# Acid beside grease: a nanobody meets a cupin

Oily side chains gain from being buried, while charged ones pay for the water they lose unless they find a partner. Our site, on a cupin domain-containing protein from Actinomycetes, puts the two side by side: aspartates and glutamates lie among aromatic and aliphatic residues, and a binder has to accommodate both.

Target: MAQISQWNPENTVPTTDEVDKDTVLEGDPKQESVIQWRSPDNTVVAGIFRSTVGKFTFSQVGDESTIVRKGRVIVTAEDGSSVDCRPGDVMNISRDATCVFDVLEDLEDYFVISNPDGVAL

Starting nanobody: EVQLVESGGGLVQPGGSLRLSCTASGMSFLFAKFGWYRQAPGNQRELAATITFKDKAKYADSVKGRFTISRDKNTVYLQMNSLKPEDTAVYYCHLRIRTRQGFIYDYWGQGTQVTVSS

Structure prediction before any mutation:
Amino acid sequence: MAQISQWNPENTVPTTDEVDKDTVLEGDPKQESVIQWRSPDNTVVAGIFRSTVGKFTFSQVGDESTIVRKGRVIVTAEDGSSVDCRPGDVMNISRDATCVFDVLEDLEDYFVISNPDGVAL
Amino acid sequence: EVQLVESGGGLVQPGGSLRLSCTASGMSFLFAKFGWYRQAPGNQRELAATITFKDKAKYADSVKGRFTISRDKNTVYLQMNSLKPEDTAVYYCHLRIRTRQGFIYDYWGQGTQVTVSS
């Protein structure tokens, strides 16, 4: 049975996340993520990520396509490839990538992550 | 898929030494945190040592000065010196990664037995 839903970031209740200090390279970023939708088979997850200014590392568990709504971030992958994203830009990050997020202005982005083996966010 | 393979366990006399190895495969581990945990019969699994990608190591008080954790790319080692009977346990390799949304994935090896007895 087909299902349709919507979500609106302006109506979200923030979830406070503990930042792993070992991932932080610069600054003291404050982070939160809010899951807004999961596909019934858990292969697609969509939501909101926010971070204050700072620089931190992460590992990617699914293929991601993410639009920046506020702020600015430079994303650099292990191979040295890099994108500088501002509001309206979409970043794409492949699964198994190891990356650095350099948040230059307080960031809000809407992410969609997929993995046919499941996304356990 | 992420896999962790341990080796180097065995039987040793008190005061002896062993070196454990764990090799991770299945993704890039550039920013991963590795660890060694141990579990004696009847006990909960407990941390022995961790190491970050910046080579920052932390140790349980019970092993400080006797155990040294190190890593080389996707292989992590635990050098265990001055072994005591209370170090007898199954030692598990542990890998932690963090997604950019802040969620944590923990991966475990199958374990390798270390037995310290005379």
């Amino acid at each position: 049975m087909a299902q349709i839903s919507q979500w609106n970031p302006e109506n979200t209740v923030p979830t406070t996340d503990e930042v792993d200090k070992d991932t932080v390279l610069e600054g003291d970023p404050k982070q939160e993520s809010v899951i807004q939708w999961r596909s019934p088979d858990n292969t697609v997850v969509a939501g909101i990520f926010r971070s204050t200014v700072g620089k931190f590392t992460f590992s990617q568990v699914g293929d991601e396509s993410t639009i920046v709504r506020k702020g600015r971030v430079i994303v650099t992958a292990e191979d040295g490839s890099s994108v500088d994203c501002r509001p309206g830009d979409v970043m794409n990050i492949s699964r198994d990538a190891t990356c650095v997020f350099d948040v230059l202005e307080d960031l809000e982005d809407y992410f969609v992550i997929s993995n046919p083996d499941g996304v356990a966010l | 898929e992420v896999q962790l393979v341990e080796s180097g366990g065995g039987l040793v006399q008190p005061g002896g030494s062993l070196r454990l190895s764990c090799t991770a495969s299945g993704m890039s581990f550039l920013f991963a945190k590795f660890g060694w945990y141990r579990q004696a019969p009847g006990n909960q699994r407990e941390l022995a040592a961790t190491i970050t990608f910046k080579d920052k190591a932390k140790y349980a008080d019970s092993v400080k000065g006797r155990f040294t954790i190190s890593r080389d790319k996707n292989t992590v080692y635990l050098q265990m010196n001055s072994l005591k009977p209370e170090d007898t346990a199954v030692y598990y390799c542990h890998l932690r990664i963090r997604t950019r949304q802040g969620f944590i994935y923990d991966y475990w090896g199958q374990g390798t037995q270390v037995t310290v007895s005379s």

Every structure and change in binding here is predicted, not measured. Numbering is sequential along each chain, with no antibody scheme. Each trial makes swaps in the incumbent, the best design so far, and is judged against it.

## Trial 1

With M27F and R98N, is the predicted binder stronger or weaker?

Result: Neither; it is comparable. In CDR1, Phe27 keeps methionine's contact with target Asp96 and adds Ser59. In CDR3, Asn98 gives up arginine's reach to target Glu18, Asp20 and Gln31, but keeps Thr23 and a backbone-to-backbone hydrogen bond with Ser59. The incumbent stays.

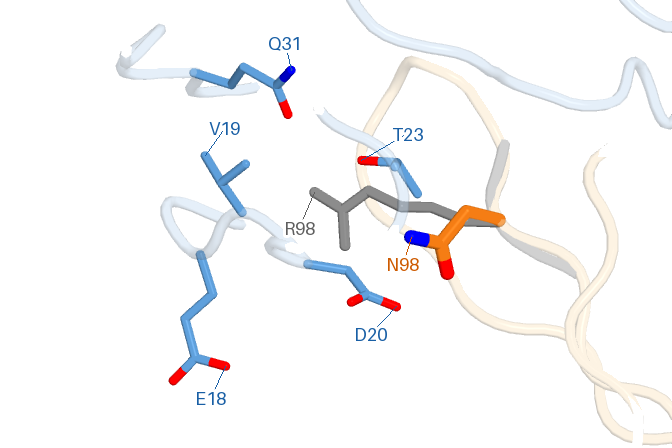
R98N near target Glu18, Asp20, Thr23 and Gln31, with the old side chain gray, the new one orange and the target blue. Dashes in these pictures mark polar contacts in a single prediction; the text follows the consensus of the predictions, so the two can differ.

## Trial 2

Does F53R make the modelled binder stickier?

Result: No, less sticky. Phe53 in CDR2 rests against target Leu25, whereas arginine only grazes Leu25 and Thr57. The swap probably trades a useful hydrophobic contact for a charge without a partner.

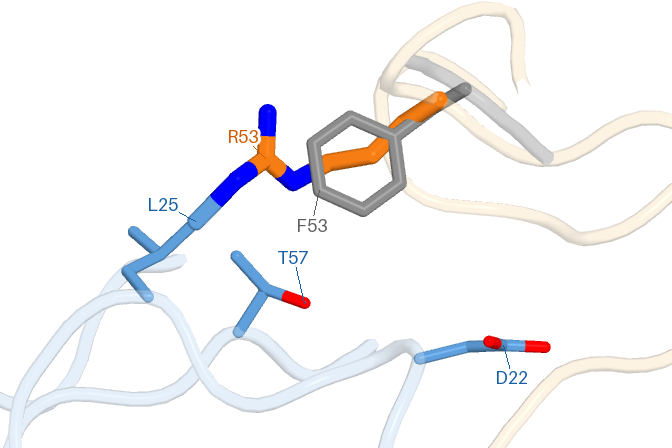
F53R near target Asp22, Leu25 and Thr57.

## Trial 3

Do L30Q and R98L hurt predicted binding?

Result: No, they are essentially neutral. In CDR1, Gln30 loses leucine's contact with target Glu78 but hydrogen-bonds to Thr98. Leu98 keeps only the backbone bond to target Ser59, hinting that arginine's side chain is dispensable here. Neither swap is kept.

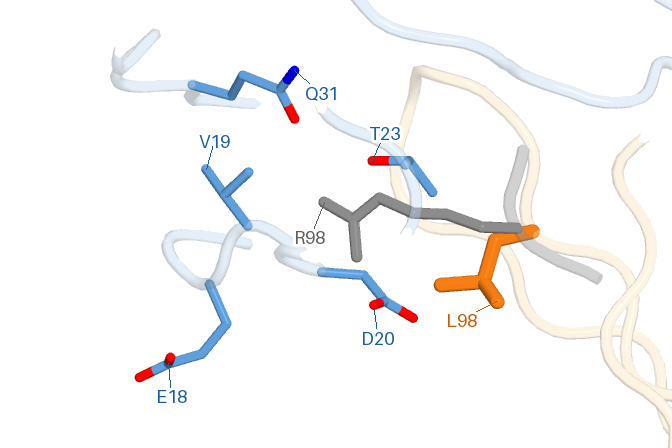
R98L near target Glu18, Asp20, Thr23 and Gln31.

## Trial 4

Do S28R, I97L, R98N and R100I together improve computed binding?

Result: No, they are a regression. The complex cannot be placed reliably, so only the old contacts offer clues. Ser28 hydrogen-bonded to target Glu78 and Thr98, and Ile97 touched Ser59. Arg100 lay among target Phe49, Phe58 and Phe101, forming salt bridges with Glu64 and Asp109. Isoleucine cannot supply that charge, which makes R100I a suspect, though blame cannot be separated.

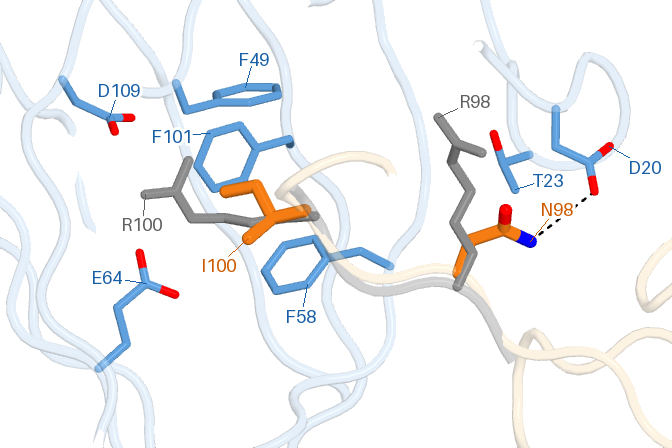
R100I and R98N near target Asp20, Thr23, Phe58, Glu64 and Asp109.

## Trial 5

Would K33W and R100N make predicted binding worse or better?

Result: Far worse, with no trustworthy pose. Lys33 in CDR1 paired with target Asp22, and Arg100 with Glu64 and Asp109. Both replacements are neutral, so lost charge pairing is a plausible cause.

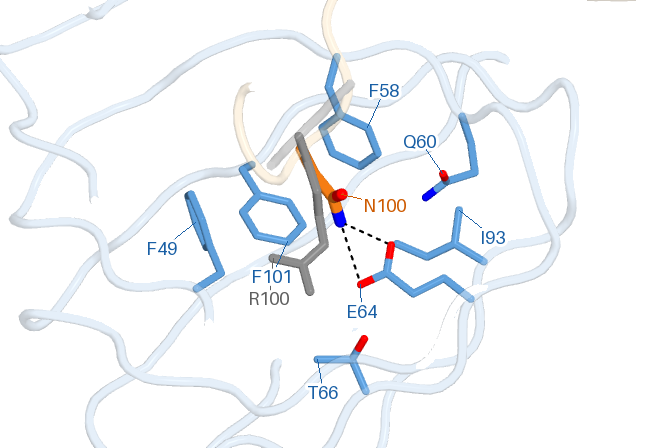
R100N near target Phe49, Phe58, Glu64 and Phe101.

## Trial 6

With T52S and R98H, is the predicted binder stronger or weaker?

Result: Stronger, and this becomes the incumbent. Ser52 in CDR2 almost loses threonine's contact with target Asp22. His98 drops the bonds to target Glu18 and Gln31 but gains a hydrogen bond to Asp20, still touching Thr23. A compact polar group may suit that spot, though neither swap is tested alone.

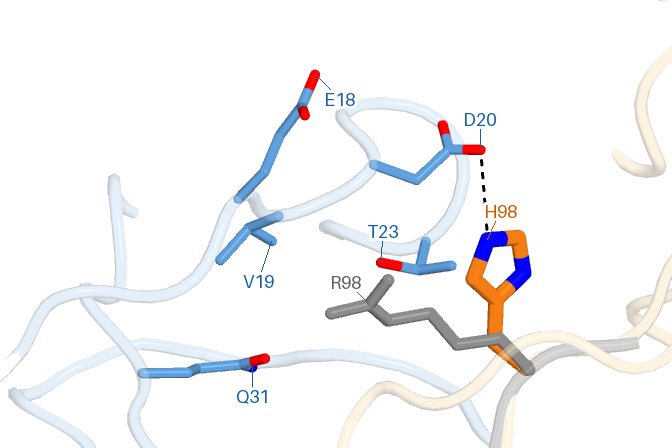
R98H near target Glu18, Asp20, Thr23 and Gln31.

## Trial 7

Do H98F and F103L make the modelled binder stickier?

Result: No, less sticky. Phe98 still touches target Asp20 and Thr23, but its ring cannot make histidine's hydrogen bond. In CDR3, Leu103 keeps target Leu121 but no longer reaches Ile35. Either loss could matter.

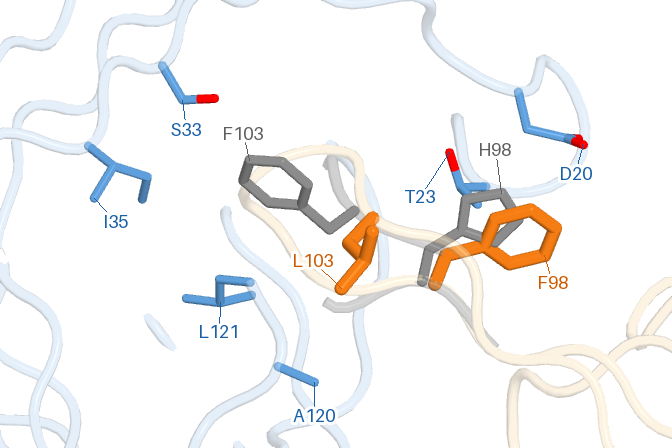
H98F and F103L near target Asp20, Thr23, Ile35 and Leu121.

## Trial 8

Do K33H and R100V hurt predicted binding?

Result: Yes, badly, and no dependable pose emerges. Histidine is usually neutral, a poor substitute for lysine beside target Asp22. Valine is short and offers no charge to target Glu64 or Asp109. As in trial 5, the two positions change together, so their shares are unknown.

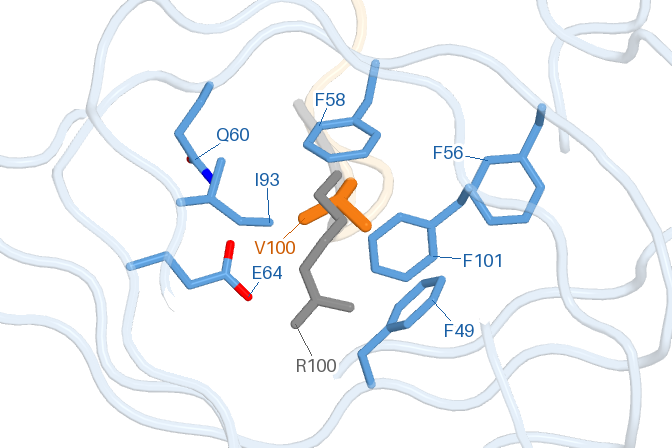
R100V near target Phe49, Phe58, Glu64 and Phe101.

## Trial 9

Does Y105L improve computed binding?

Result: No; it is neither better nor worse. Leucine at this CDR3 position still touches target Ala120, but loses tyrosine's hydrogen bond to that residue's backbone and its contact with Val61. The bond from binder His98 to target Asp20 also goes. The contacts do not explain why this costs so little. Tyr105 stays.

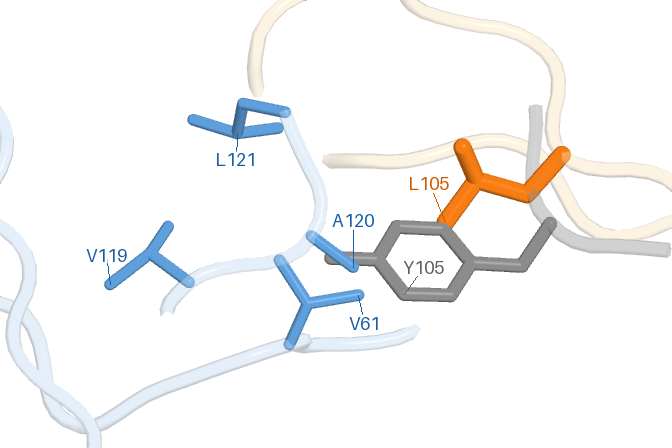
Y105L near target Val61, Ala120 and Leu121.

## Trial 10

Would L30I and T99S make predicted binding worse or better?

Result: Better, and both are carried forward. Ile30 meets target Glu78 and Thr98, as leucine did. Ser99 in CDR3 keeps target Val61 but loses Leu121, and binder Ser28 loses its hydrogen bond to target Thr98. Nothing in these contacts accounts for the gain.

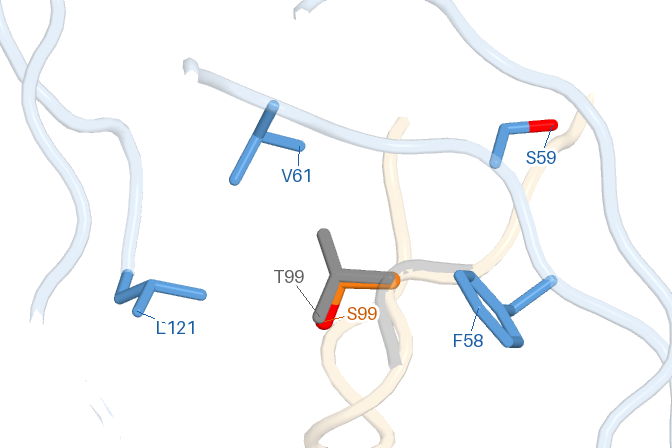
T99S near target Ser59, Val61 and Leu121.

## Trial 11

With I30R, is the predicted binder stronger or weaker?

Result: Stronger, giving a new incumbent. Arginine preserves the contacts with target Glu78 and Thr98 and adds hydrogen bonds to Thr98, including its backbone. Binder Ser28 regains its bond there too. Arginine's long stem and polar tip probably let it pack and donate hydrogen bonds at once. Nearby target Glu78 may welcome the charge, although no salt bridge appears.

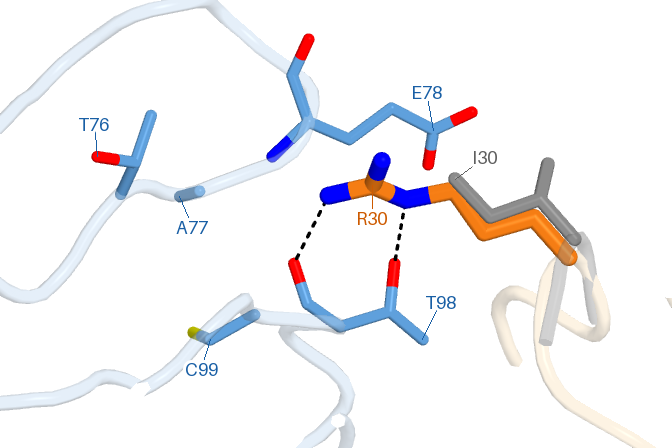
I30R near target Ala77, Glu78, Thr98 and Cys99.

## Trial 12

Do F31Q and F53H make the modelled binder stickier?

Result: No, far less sticky, and the pose is uncertain. Phe31 in CDR1 covered target Thr57, Thr98, Cys99 and Val100, while Phe53 covered Leu25. More polar replacements probably serve these surfaces poorly.

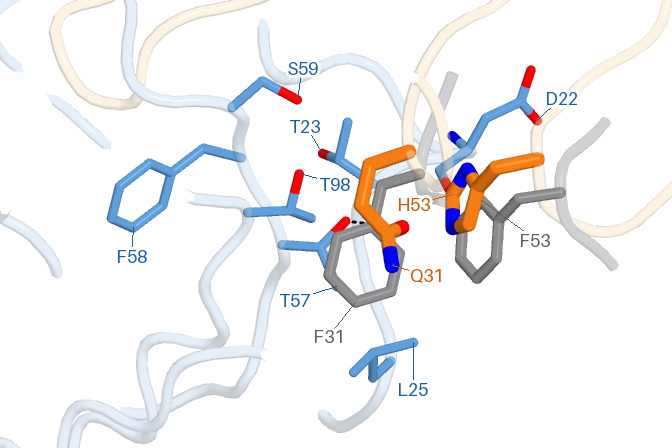
F31Q and F53H near target Leu25, Thr57 and Thr98.

## Trial 13

Does F31L hurt predicted binding?

Result: Yes, severely. Leucine keeps target Thr57 and Thr98 but misses Cys99 and Val100, and binder Ser28 and Arg30 lose hydrogen bonds to target Thr98. This lone swap suggests that being hydrophobic is not enough: the broad ring seems to fill the space and steady its neighbours.

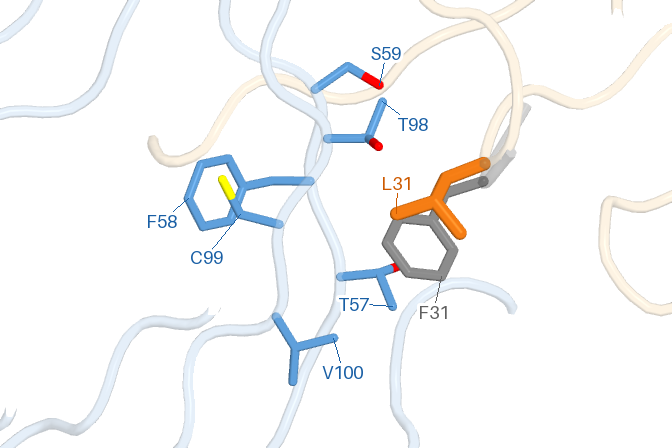
F31L near target Thr57, Thr98, Cys99 and Val100.

## Trial 14

Do S52T, K54Q, H98N and I104K together improve computed binding?

Result: Yes, and the set is carried forward. Thr52 restores contact with target Asp22, while Gln54 gives up lysine's bond to the target Val24 backbone. Asn98 reproduces histidine's contacts. In CDR3, Lys104 touches target Asp20 and hydrogen-bonds to the Glu18 backbone, where isoleucine had no lasting contact.

Binder Arg96 also gains a salt bridge to target Asp20, although binder Ser28 loses its hydrogen bonds. Better pairing with this acidic loop may explain the gain, but no single swap can claim it.

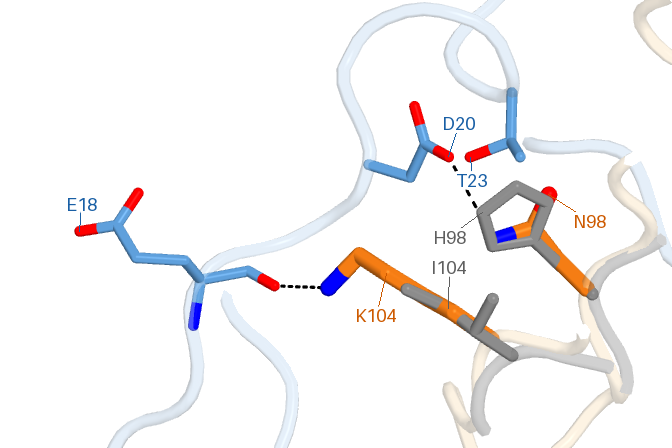
H98N and I104K near target Glu18, Asp20 and Thr23.

## Trial 15

Would F31Y and Q101K make predicted binding worse or better?

Result: Far worse. Tyr31 retains phenylalanine's partners, but neighbouring Arg30 loses its hold on target Thr98. In CDR3, Lys101 loses the backbone hydrogen bond to target Ser33 and sits against Ile35 and Phe111, while binder Phe103 loses target Ile35. The added hydroxyl or the charge on an oily surface could be responsible.

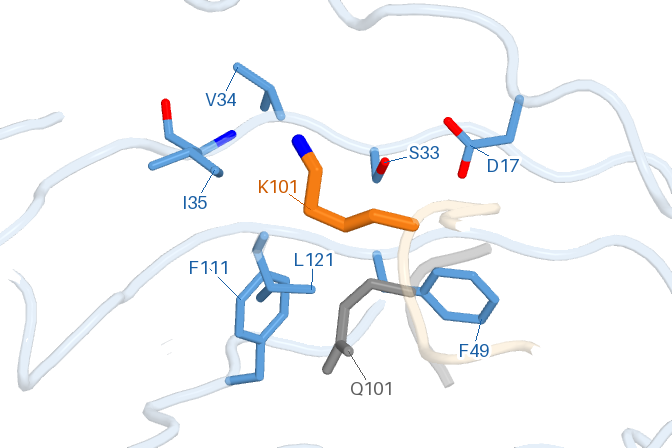
Q101K near target Ser33, Ile35, Phe111 and Leu121.

## Trial 16

With F53H, S99T, R100I and Q101Y, is the predicted binder stronger or weaker?

Result: Much weaker. His53 trades target Leu25 and Thr57 for a bond to the Asp22 backbone, and Thr99 keeps Val61. Ile100 still touches target Phe58 and Phe101, but the salt bridges vanish. Tyr101 reaches into the space arginine used, hydrogen-bonding to target Glu64 and Asp109. A neutral hydroxyl may be a poor stand-in for a positive charge, though the other swaps cloud that reading.

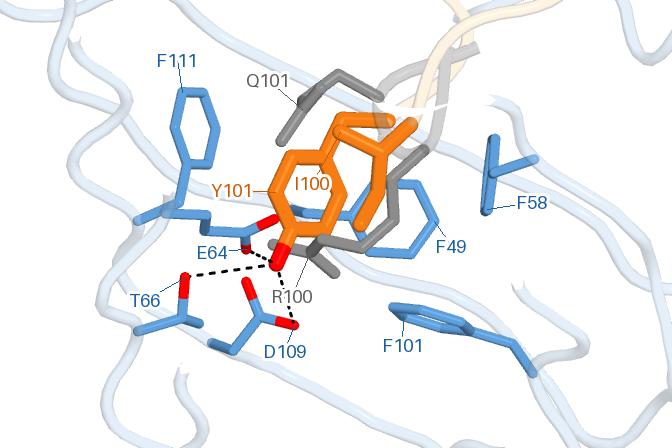
R100I and Q101Y near target Phe49, Phe58, Glu64, Asp109 and Phe111.

## Trial 17

Does G102P make the modelled binder stickier?

Result: No, less sticky. Gly102 in CDR3 only brushes target Gln31, whereas proline sits against Ile35. Contacts shift elsewhere: binder Lys33 takes over from Arg96 as the salt-bridge partner of target Asp20, and binder Phe53 loses target Leu25 and Thr57. Proline's rigid backbone may reposition the binder at a cost that outweighs the new contacts.

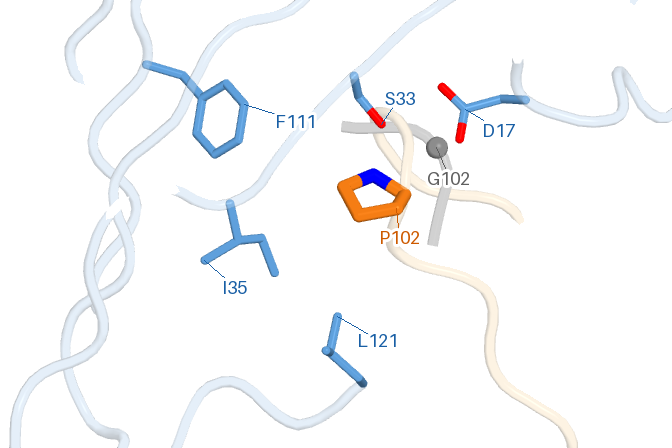
G102P near target Ser33, Ile35, Phe111 and Leu121, with the old binder laid onto the new pose.

## What this target wants

The best design comes from trial 14. It differs from the start by L30R, K54Q, R98N, T99S and I104K, and is predicted to bind far better, with a confidently modelled interface.

Final nanobody: EVQLVESGGGLVQPGGSLRLSCTASGMSFRFAKFGWYRQAPGNQRELAATITFQDKAKYADSVKGRFTISRDKNTVYLQMNSLKPEDTAVYYCHLRINSRQGFKYDYWGQGTQVTVSS

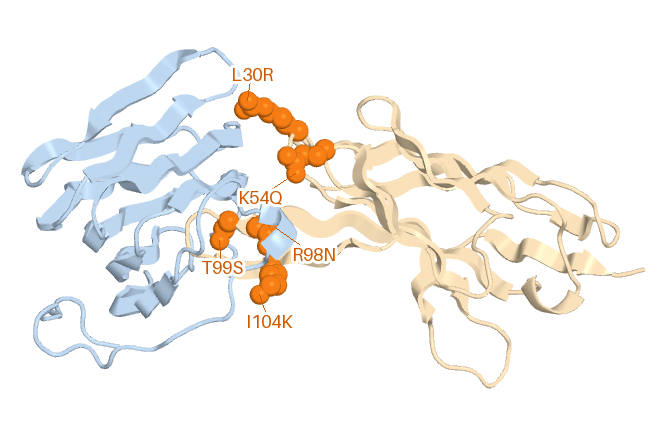
The final complex, with the target pale blue, the binder pale orange and side chains that differ from the start as orange spheres.

The predictions favor phenylalanine at binder position 31, over target Thr57, Thr98, Cys99 and Val100, and at 53, against Leu25. They favor arginine at 30, hydrogen-bonding to target Thr98. These preferences each rest on a single-swap comparison.

Grouped swaps point to keeping binder Arg100, whose stem can lie among aromatic rings while its charge meets target Glu64 and Asp109. They also support Lys33 opposite target Asp22, and Phe103 across Ile35 and Leu121. Near target Asp20, the better designs have a compact hydrogen-bond donor at binder position 98, and the best flanks it with positive Arg96 and Lys104. Position 105 tolerates leucine.

The predictions argue against shrinking the ring at binder position 31, putting arginine at 53, stiffening Gly102 with proline, or removing the positive charges at 33 and 100.